# Mutating a minibinder against USE1

The target is vesicle transport protein USE1 from Obtectomera.

Target sequence: MAVEGPERPKPLPVAKKSRMEMNVRLLLNKCELMAKQEPIDNNCRLEQYVETLTEMIAELKTSKDKPPKEQLAEYIKRASFLKGVVQTASLNTPSEKVCIIFP

Starting binder sequence: DFEKKIKKILKFALIIFRKFLKQILKSADDEDDDDDDDDISEEFLEEILEILDKEFDKLFKTVKKIFEFIIKFKKKN

The predicted pose of the binder on its target:
Amino acid sequence: MAVEGPERPKPLPVAKKSRMEMNVRLLLNKCELMAKQEPIDNNCRLEQYVETLTEMIAELKTSKDKPPKEQLAEYIKRASFLKGVVQTASLNTPSEKVCIIFP
Amino acid sequence: DFEKKIKKILKFALIIFRKFLKQILKSADDEDDDDDDDDISEEFLEEILEILDKEFDKLFKTVKKIFEFIIKFKKKN
Repeated sequence: MAVEGPERPKPLPVAKKSRMEMNVRLLLNKCELMAKQEPIDNNCRLEQYVETLTEMIAELKTSKDKPPKEQLAEYIKRASFLKGVVQTASLNTPSEKVCIIFP
Repeated sequence: DFEKKIKKILKFALIIFRKFLKQILKSADDEDDDDDDDDISEEFLEEILEILDKEFDKLFKTVKKIFEFIIKFKKKN
């Protein structure tokens, strides 16, 4: 009895990731690549990316399209590693803070 | 006192950079929800981020050079 005629466009199947999650994944990959490079000029930019990434992950945790718990934990773990990279670079070379930190 | 002003401008530029970054990333989550393998959206976003990153770096270096020139000029005067 059910005719496979053109049904109304059904609600989007939930299998796809939200754009916010896709942006988090993109930014994670970019930050990890930046962390492999010389940190002098990169540290200033990387710090801004990591701060933004942290806020996006926090928003993703409260999103209606929240990823599975294991995936979210992976994002948090990767972001925490990047935070450590940024903090370590700042402590090891305070005189080389490129953001022109006059004390 | 110019040193404090330049430092303030650079800090403000950093704040603006972060605001633009957040707006770009959140605007990409429009209702354009093609779930096909649409790499255009990711590639486009990645290109925009690269442009923003390069322009931000240029801006900081340019402001720093201008400040150094001004300081040298004032010392000779």

All structures and binding effects here are computed rather than measured, so they may be mistaken.

## L21M/E46Q/L49E

Problem: The starting design is the first template, the best design so far. How does L21M/E46Q/L49E compare?

Solution: Predicted binding is reduced. In the template, binder Leu21 rests against target Tyr49 and Thr52, Glu46 against target Leu26, and Leu49 against target Lys30. The variant cannot be placed reliably. Trading an interface leucine for a charge may be costly, but that mutation is not tested alone.

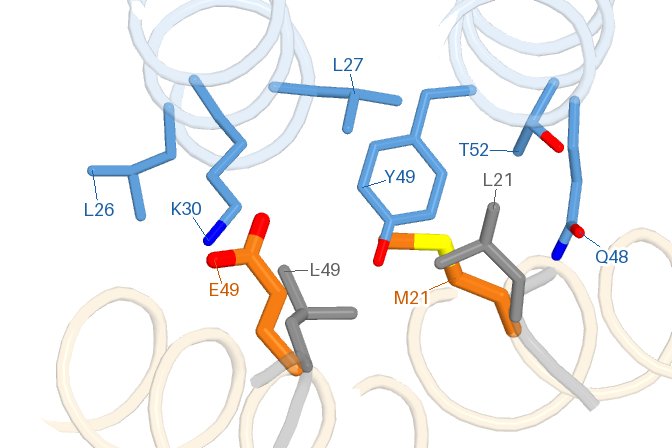
L49E and L21M, with old side chains gray, new ones orange, and target residues including Lys30, Tyr49 and Thr52 blue. These views use one predicted model apiece and draw its polar contacts as dashes; a bond that most other predictions lack is treated as absent in the text.

## L14F/S41Y/L45F

Problem: What happens when L14F/S41Y/L45F adds aromatic rings to both helices?

Solution: Predicted binding is improved, and this variant becomes the template. Binder Phe14 keeps the leucine's contacts with target Cys44 and Gln48. Where Ser41 hydrogen-bonds to target Arg19, Tyr41 lies against target Arg19 and Leu26 and hydrogen-bonds to Asn23. Binder Phe45 reaches target Leu27 as well as Asn23 and Leu26. The rings plausibly cover the target helix better, though the binder also shifts and no single mutation can be credited.

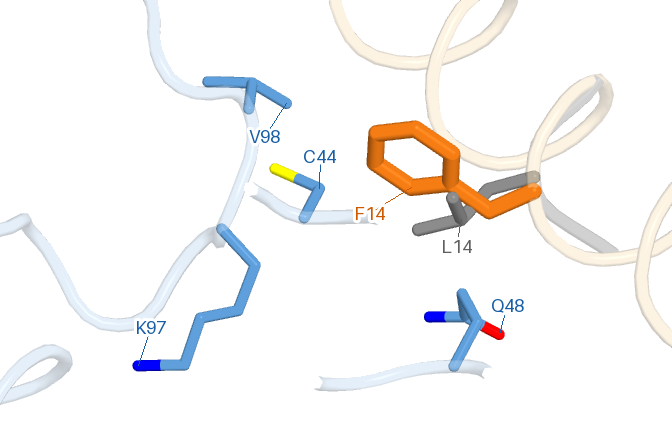
L14F beside target Cys44, Gln48, Lys97 and Val98.

## E3L/E42Q/F56M

Problem: How does the binder fare when E3L/E42Q/F56M removes two charges and a ring?

Solution: Predicted binding is greatly reduced, and no dependable bound structure emerges. In the template, binder Glu3 has no lasting contact, Glu42 meets target Leu26, and Phe56 covers target Cys44 and Arg45. A flexible methionine may be a poor replacement for that broad ring.

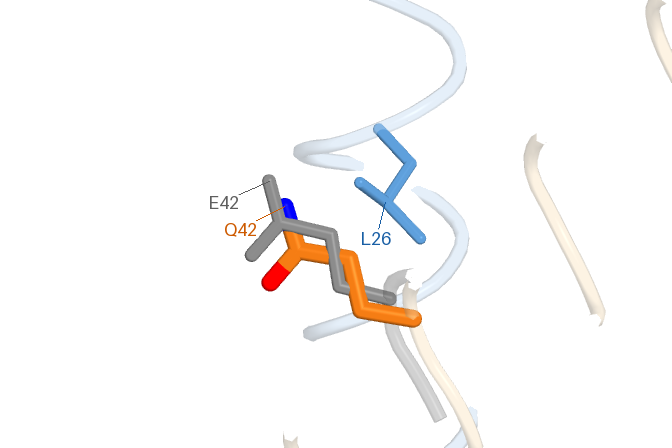
E42Q beside target Leu26.

## D53E/F60I/F67Y

Problem: What does D53E/F60I/F67Y do along the second helix?

Solution: It leaves predicted binding essentially unchanged, so the template stays. Like the aspartate, binder Glu53 forms salt bridges with target Lys30 and Arg45 and a hydrogen bond with Tyr49. Binder Ile60 loses the ring's contacts with target Val98 and Cys99, while Tyr67 gains target Phe102 and Pro103. Gains and losses may cancel.

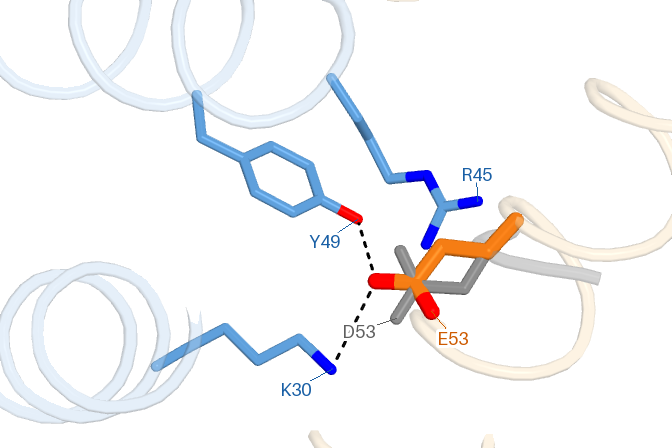
D53E among target Lys30, Arg45 and Tyr49.

## L52I/E68I

Problem: Does placing two isoleucines in the second helix, L52I/E68I, make a difference?

Solution: Predicted binding is about unchanged, and neither mutation is kept. Binder Ile52 sits against target Tyr49, which Leu52 only grazes, but binder Leu49 loses that same partner. Binder position 68 makes no steady contact either way.

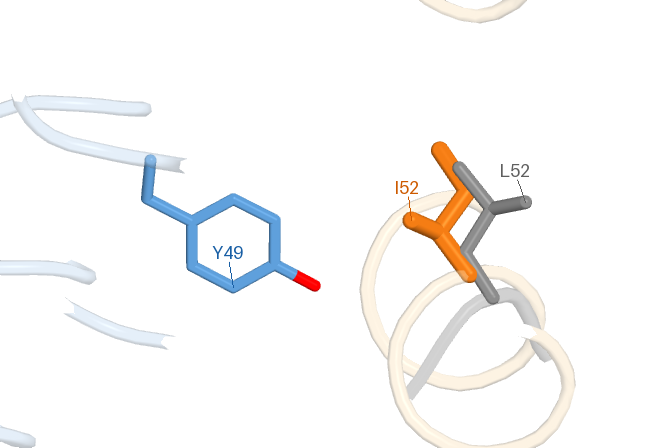
L52I next to target Tyr49.

## F14L/F56R

Problem: What follows when F14L/F56R replaces a phenylalanine in each helix?

Solution: The result is reduced predicted binding, with no trustworthy placement. Both template rings touch target Cys44, and binder Phe56 also lies against target Arg45. An arginine there could repel Arg45, while the return to Leu14 offers less packing surface.

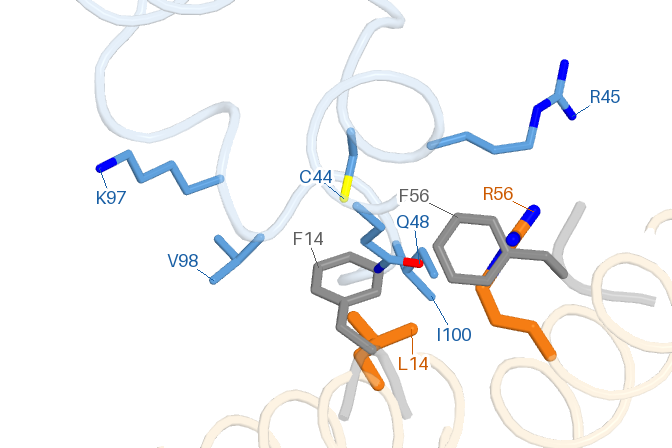
F56R and F14L near target Cys44, Arg45 and Gln48.

## L25W/Y41Q

Problem: L25W/Y41Q adds an aromatic side chain to the first helix and removes one from the second. What is the effect?

Solution: Predicted binding is reduced. Binder Leu25 fits against target Asn23 and Met56, where tryptophan may be too bulky. Glutamine at 41 can hydrogen-bond but lacks the ring that covers target Arg19 and Leu26. Both explanations are tentative because the variant's position is uncertain.

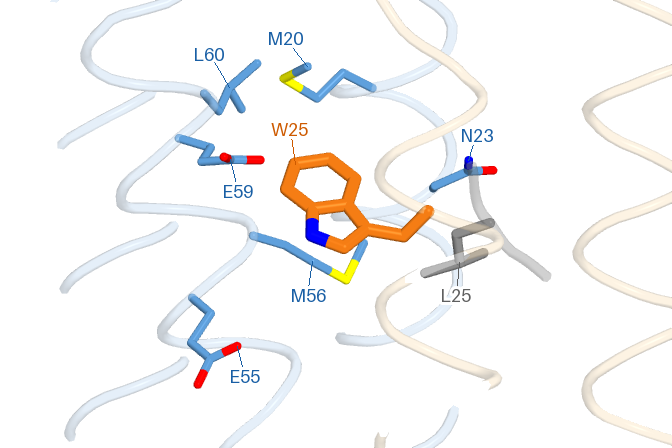
L25W near target Met20, Asn23, Met56 and Glu59.

## F45W/E46Y

Problem: How does the second helix take the adjacent aromatics of F45W/E46Y?

Solution: This pair reduces predicted binding and yields no reliable complex. Binder Phe45 already fits against target Asn23, Leu26 and Leu27, so tryptophan may crowd the site. Binder Glu46 has no steady contact in the template, leaving the tyrosine's role unclear.

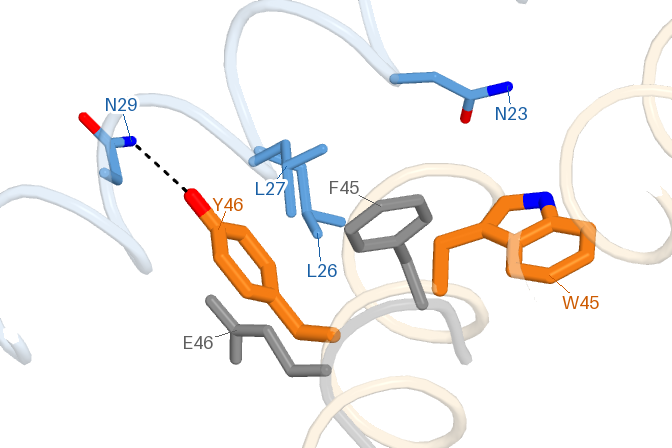
F45W and E46Y near target Asn23, Leu26, Leu27 and Asn29.

## K22V/D29N/Y41M

Problem: Where does K22V/D29N/Y41M, spread over both helices, leave the design?

Solution: Predicted binding is reduced, and the bound arrangement is unresolved. Valine cannot make binder Lys22's salt bridge to target Glu55, and methionine lacks the hydroxyl of binder Tyr41, which hydrogen-bonds to target Asn23. D29N also removes a negative charge beside target Arg19. Any of these could contribute.

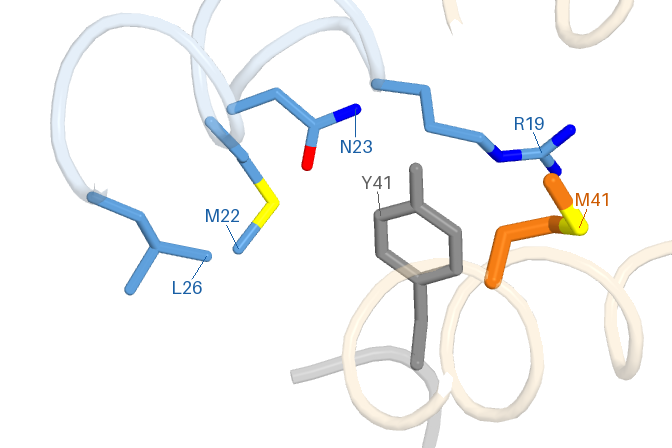
Y41M beside target Arg19, Met22, Asn23 and Leu26.

## L21F/D29A

Problem: What comes of enlarging one first-helix side chain and trimming another with L21F/D29A?

Solution: Predicted binding is greatly improved, making this the new template. Binder Phe21 retains target Tyr49 and Thr52 and also reaches Leu27, plausibly filling a hydrophobic space that leucine cannot span. Binder Ala29 still touches target Arg19, so that contact needs no acid. Elsewhere, binder Lys22 gains a salt bridge to target Glu59. The two mutations' contributions cannot be separated.

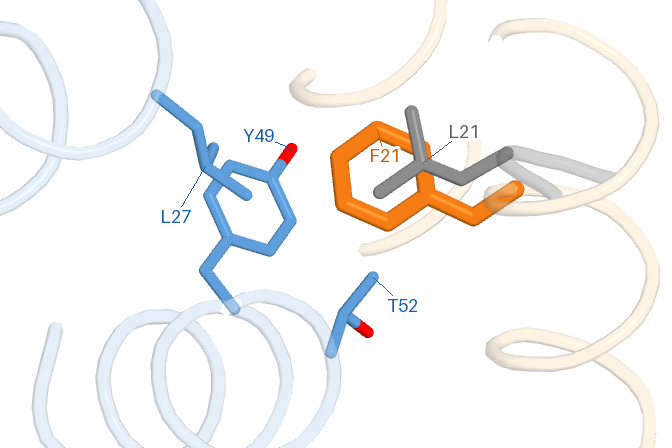
L21F among target Leu27, Tyr49 and Thr52.

## K22F/D30E/K64R

Problem: K22F/D30E/K64R combines a new first-helix ring with two charge-preserving swaps. How does it fare?

Solution: Predicted binding is reduced. Binder Phe22 still meets target Thr52 and Met56 but gives up the lysine's salt bridges to Glu55 and Glu59. Its neighbour Phe21 loses target Tyr49 and Thr52, which may matter more. Binder Glu30 has no steady partner, and Arg64 only brushes target Glu96.

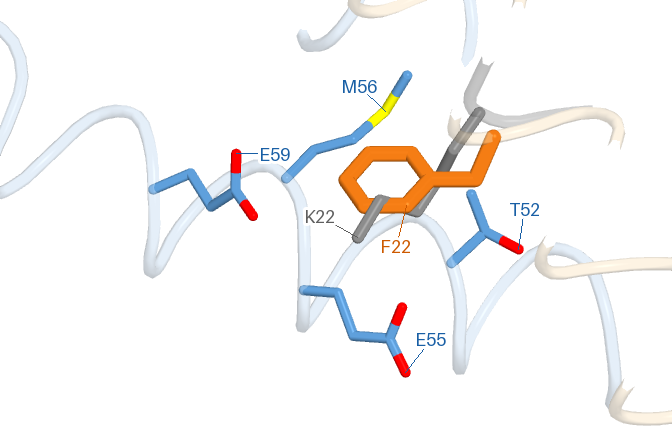
K22F near target Thr52, Glu55, Met56 and Glu59.

## R18G/K22N/D36S

Problem: What happens when R18G/K22N/D36S removes charges from the first helix and the loop?

Solution: Predicted binding is sharply reduced. Glycine loses binder Arg18's hydrogen bond to target Gln48 and its contact with Glu51, and may loosen the helix. Binder Asn22 hydrogen-bonds to target Thr52 but makes no salt bridges, and Ser36 loses a faint contact with target Arg19. The binder shifts, and its Phe21 leaves target Tyr49 and Thr52.

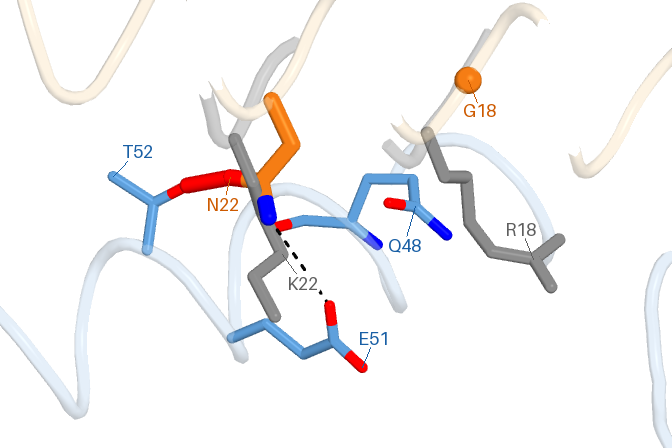
K22N and R18G near target Gln48, Glu51 and Thr52, with the old binder laid onto the new pose.

## L52E/F60A

Problem: How does replacing two hydrophobic residues of the second helix, L52E/F60A, play out?

Solution: The variant shows greatly reduced predicted binding. Binder Phe60 contacts target Cys44 and Val98, whereas alanine holds neither. Binder Glu52, like the leucine, only grazes target Tyr49, but its charge may disturb nearby packing. Binder Phe21 also loses target Thr52, suggesting wider disruption.

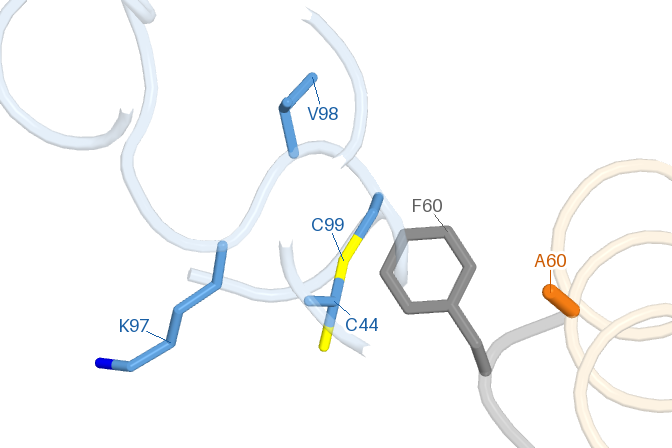
F60A near target Cys44, Lys97, Val98 and Cys99.

## F21I/L25Y/E42I

Problem: What does F21I/L25Y/E42I do by reshaping side chains on both helices?

Solution: Predicted binding is strongly reduced, with no credible placement. Isoleucine probably cannot match binder Phe21's reach across target Leu27, Tyr49 and Thr52. Tyrosine at 25 may crowd target Asn23 and Met56, as suspected for tryptophan. The effect of binder Ile42, at a position facing target Leu26, is unknown.

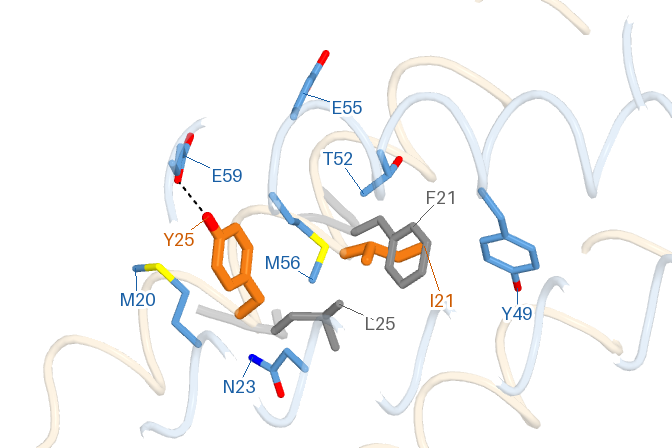
L25Y and F21I near target Asn23, Tyr49, Thr52 and Met56.

## A29G/D57N

Problem: A29G/D57N takes a methyl group from the first helix and a charge from the second. What results?

Solution: Predicted binding is greatly reduced. Binder Ala29 rests on target Arg19, whereas glycine only skims Arg19 and Asn23 and generally destabilizes helices. Binder Asn57 makes a hydrogen bond to target Arg45 in place of the aspartate's salt bridge. Either change, or both, could explain the drop.

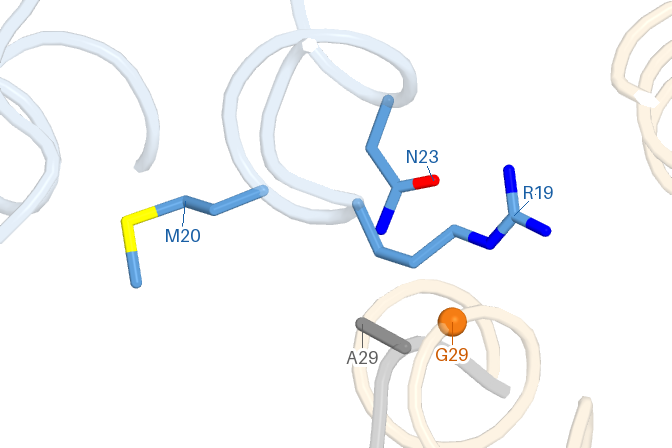
A29G beside target Arg19, Met20 and Asn23.

## D32T/L49M/K64R

Problem: How does D32T/L49M/K64R, touching both helices, compare with the template?

Solution: Predicted binding is improved, and all three mutations enter the template. Binder Met49 keeps the leucine's contact with target Lys30 and adds Tyr49, perhaps through its longer, flexible chain. Binder Arg64 hydrogen-bonds to the backbone of target Ile100, where lysine has no steady partner, and Thr32 lightly touches target Arg19. K64R also occurs in the discarded K22F/D30E/K64R, so it does not guarantee a gain.

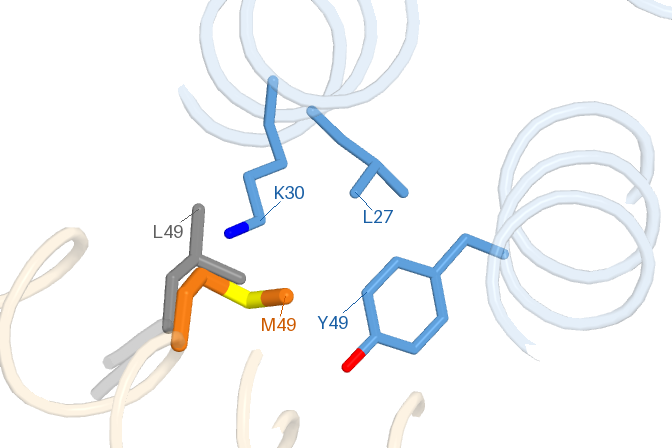
L49M among target Leu27, Lys30 and Tyr49.

## D38L/E42Y/F60V

Problem: What follows when D38L/E42Y/F60V replaces two acids and a ring in the second helix?

Solution: Predicted binding is reduced. Binder Leu38 keeps target Met22 but forfeits the aspartate's salt bridge to Arg19. Binder Tyr42 meets target Leu26 just as glutamate does. Val60 only brushes target Cys44 and Cys99, while Phe60 sits against Cys44 and Ile101. The lost charge pair and thinner packing are both plausible causes.

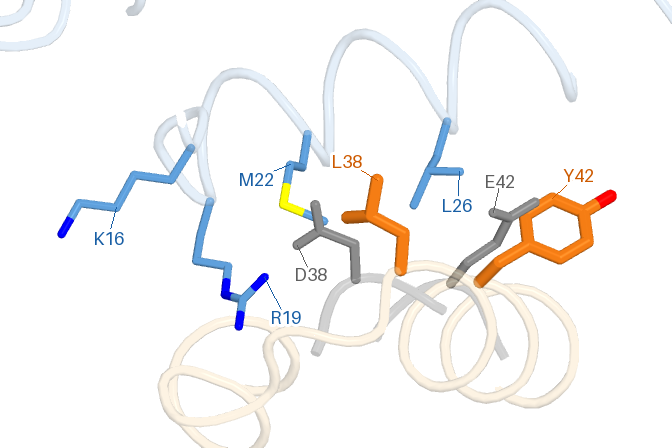
D38L and E42Y near target Lys16, Arg19, Met22 and Leu26.

## K7E/K22F

Problem: What is the effect of replacing two first-helix lysines with K7E/K22F?

Solution: Predicted binding is roughly unchanged, and the template stands. Binder Glu7 keeps the contact with target Phe102. Binder Phe22 lies against target Glu55, Met56 and Glu59 without the lysine's salt bridges, but binder Lys26 now pairs with Glu59, perhaps compensating. Unlike in the earlier K22F variant, binder Phe21 keeps its contacts.

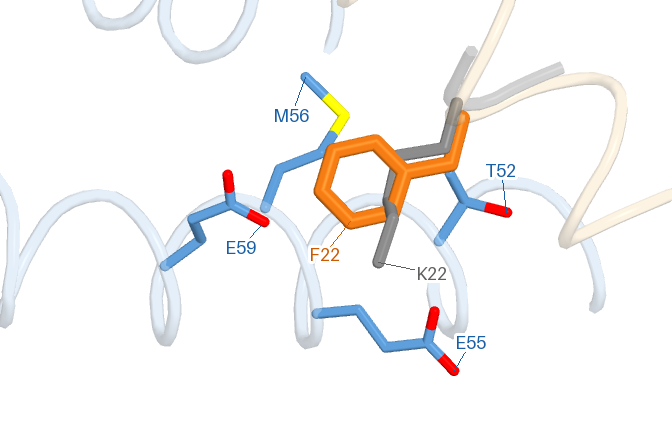
K22F beside target Thr52, Glu55, Met56 and Glu59.

## K7Y/R18M

Problem: How does the design respond when K7Y/R18M removes two positive charges from the first helix?

Solution: Predicted binding is reduced. Binder Met18 touches target Gln48, Tyr49 and Thr52 but lacks the arginine's hydrogen bond to Gln48 and salt bridge to Glu51. The binder shifts: its Tyr7 meets target Glu96, Cys99 and Ile100 instead of Phe102, which binder Leu10 and Lys11 also lose. The new packing apparently does not repay these losses.

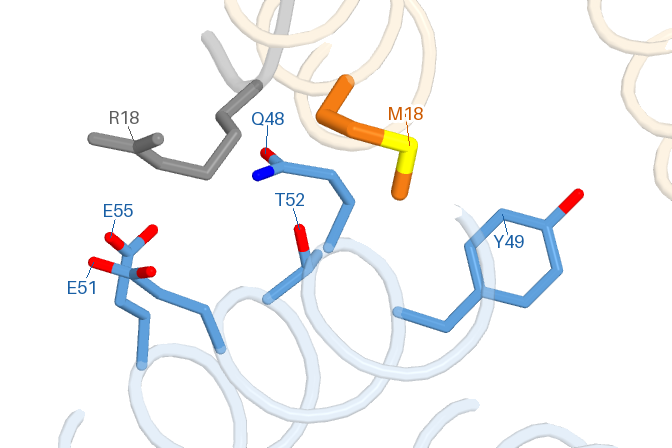
R18M near target Gln48, Tyr49, Glu51 and Thr52.

## What the predictions favor

The best design carries L14F/L21F/D29A/D32T/S41Y/L45F/L49M/K64R, and its predicted binding is greatly improved over the start.

Final binder sequence: DFEKKIKKILKFAFIIFRKFFKQILKSAADETDDDDDDDIYEEFFEEIMEILDKEFDKLFKTVRKIFEFIIKFKKKN

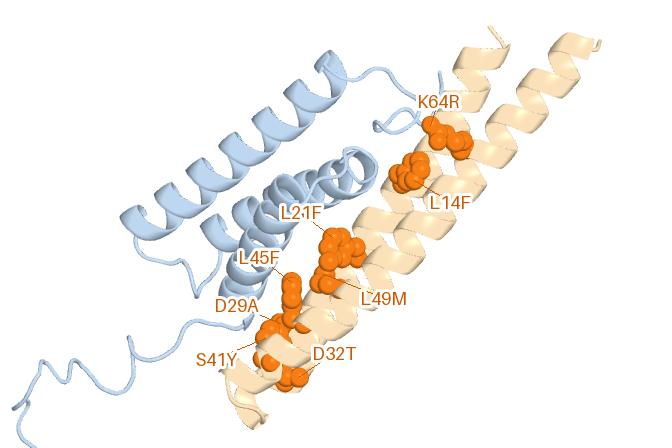
The final complex, with the target pale blue, the binder pale orange and side chains that differ from the start as orange spheres.

The predictions favor an aromatic, hydrophobic centre, although mutations come in groups and individual roles are inferred. Binder Phe21 spans target Leu27, Tyr49 and Thr52. Binder Tyr41 and Phe45 cover the target helix from Arg19 to Leu27, and Met49 meets target Lys30 and Tyr49. Further along, binder Phe14, Phe56 and Phe60 cover the region around target Cys44 and Ile101.

Around this centre, they favor complementary charges: binder Arg18 facing target Glu51, and acids at binder 38, 53 and 57 facing target Arg19, Lys30 and Arg45. Lysine at binder 22 suits target Glu55 and Glu59, though phenylalanine is tolerated in one setting.

The binder changes to avoid, on this evidence, are glycine at helical positions 18 and 29, bulky rings at 25, tryptophan at 45, and loss of the rings at 21, 41 and 56. Position 60 accepts isoleucine in one variant, but the smaller valine and alanine both accompany reduced predicted binding.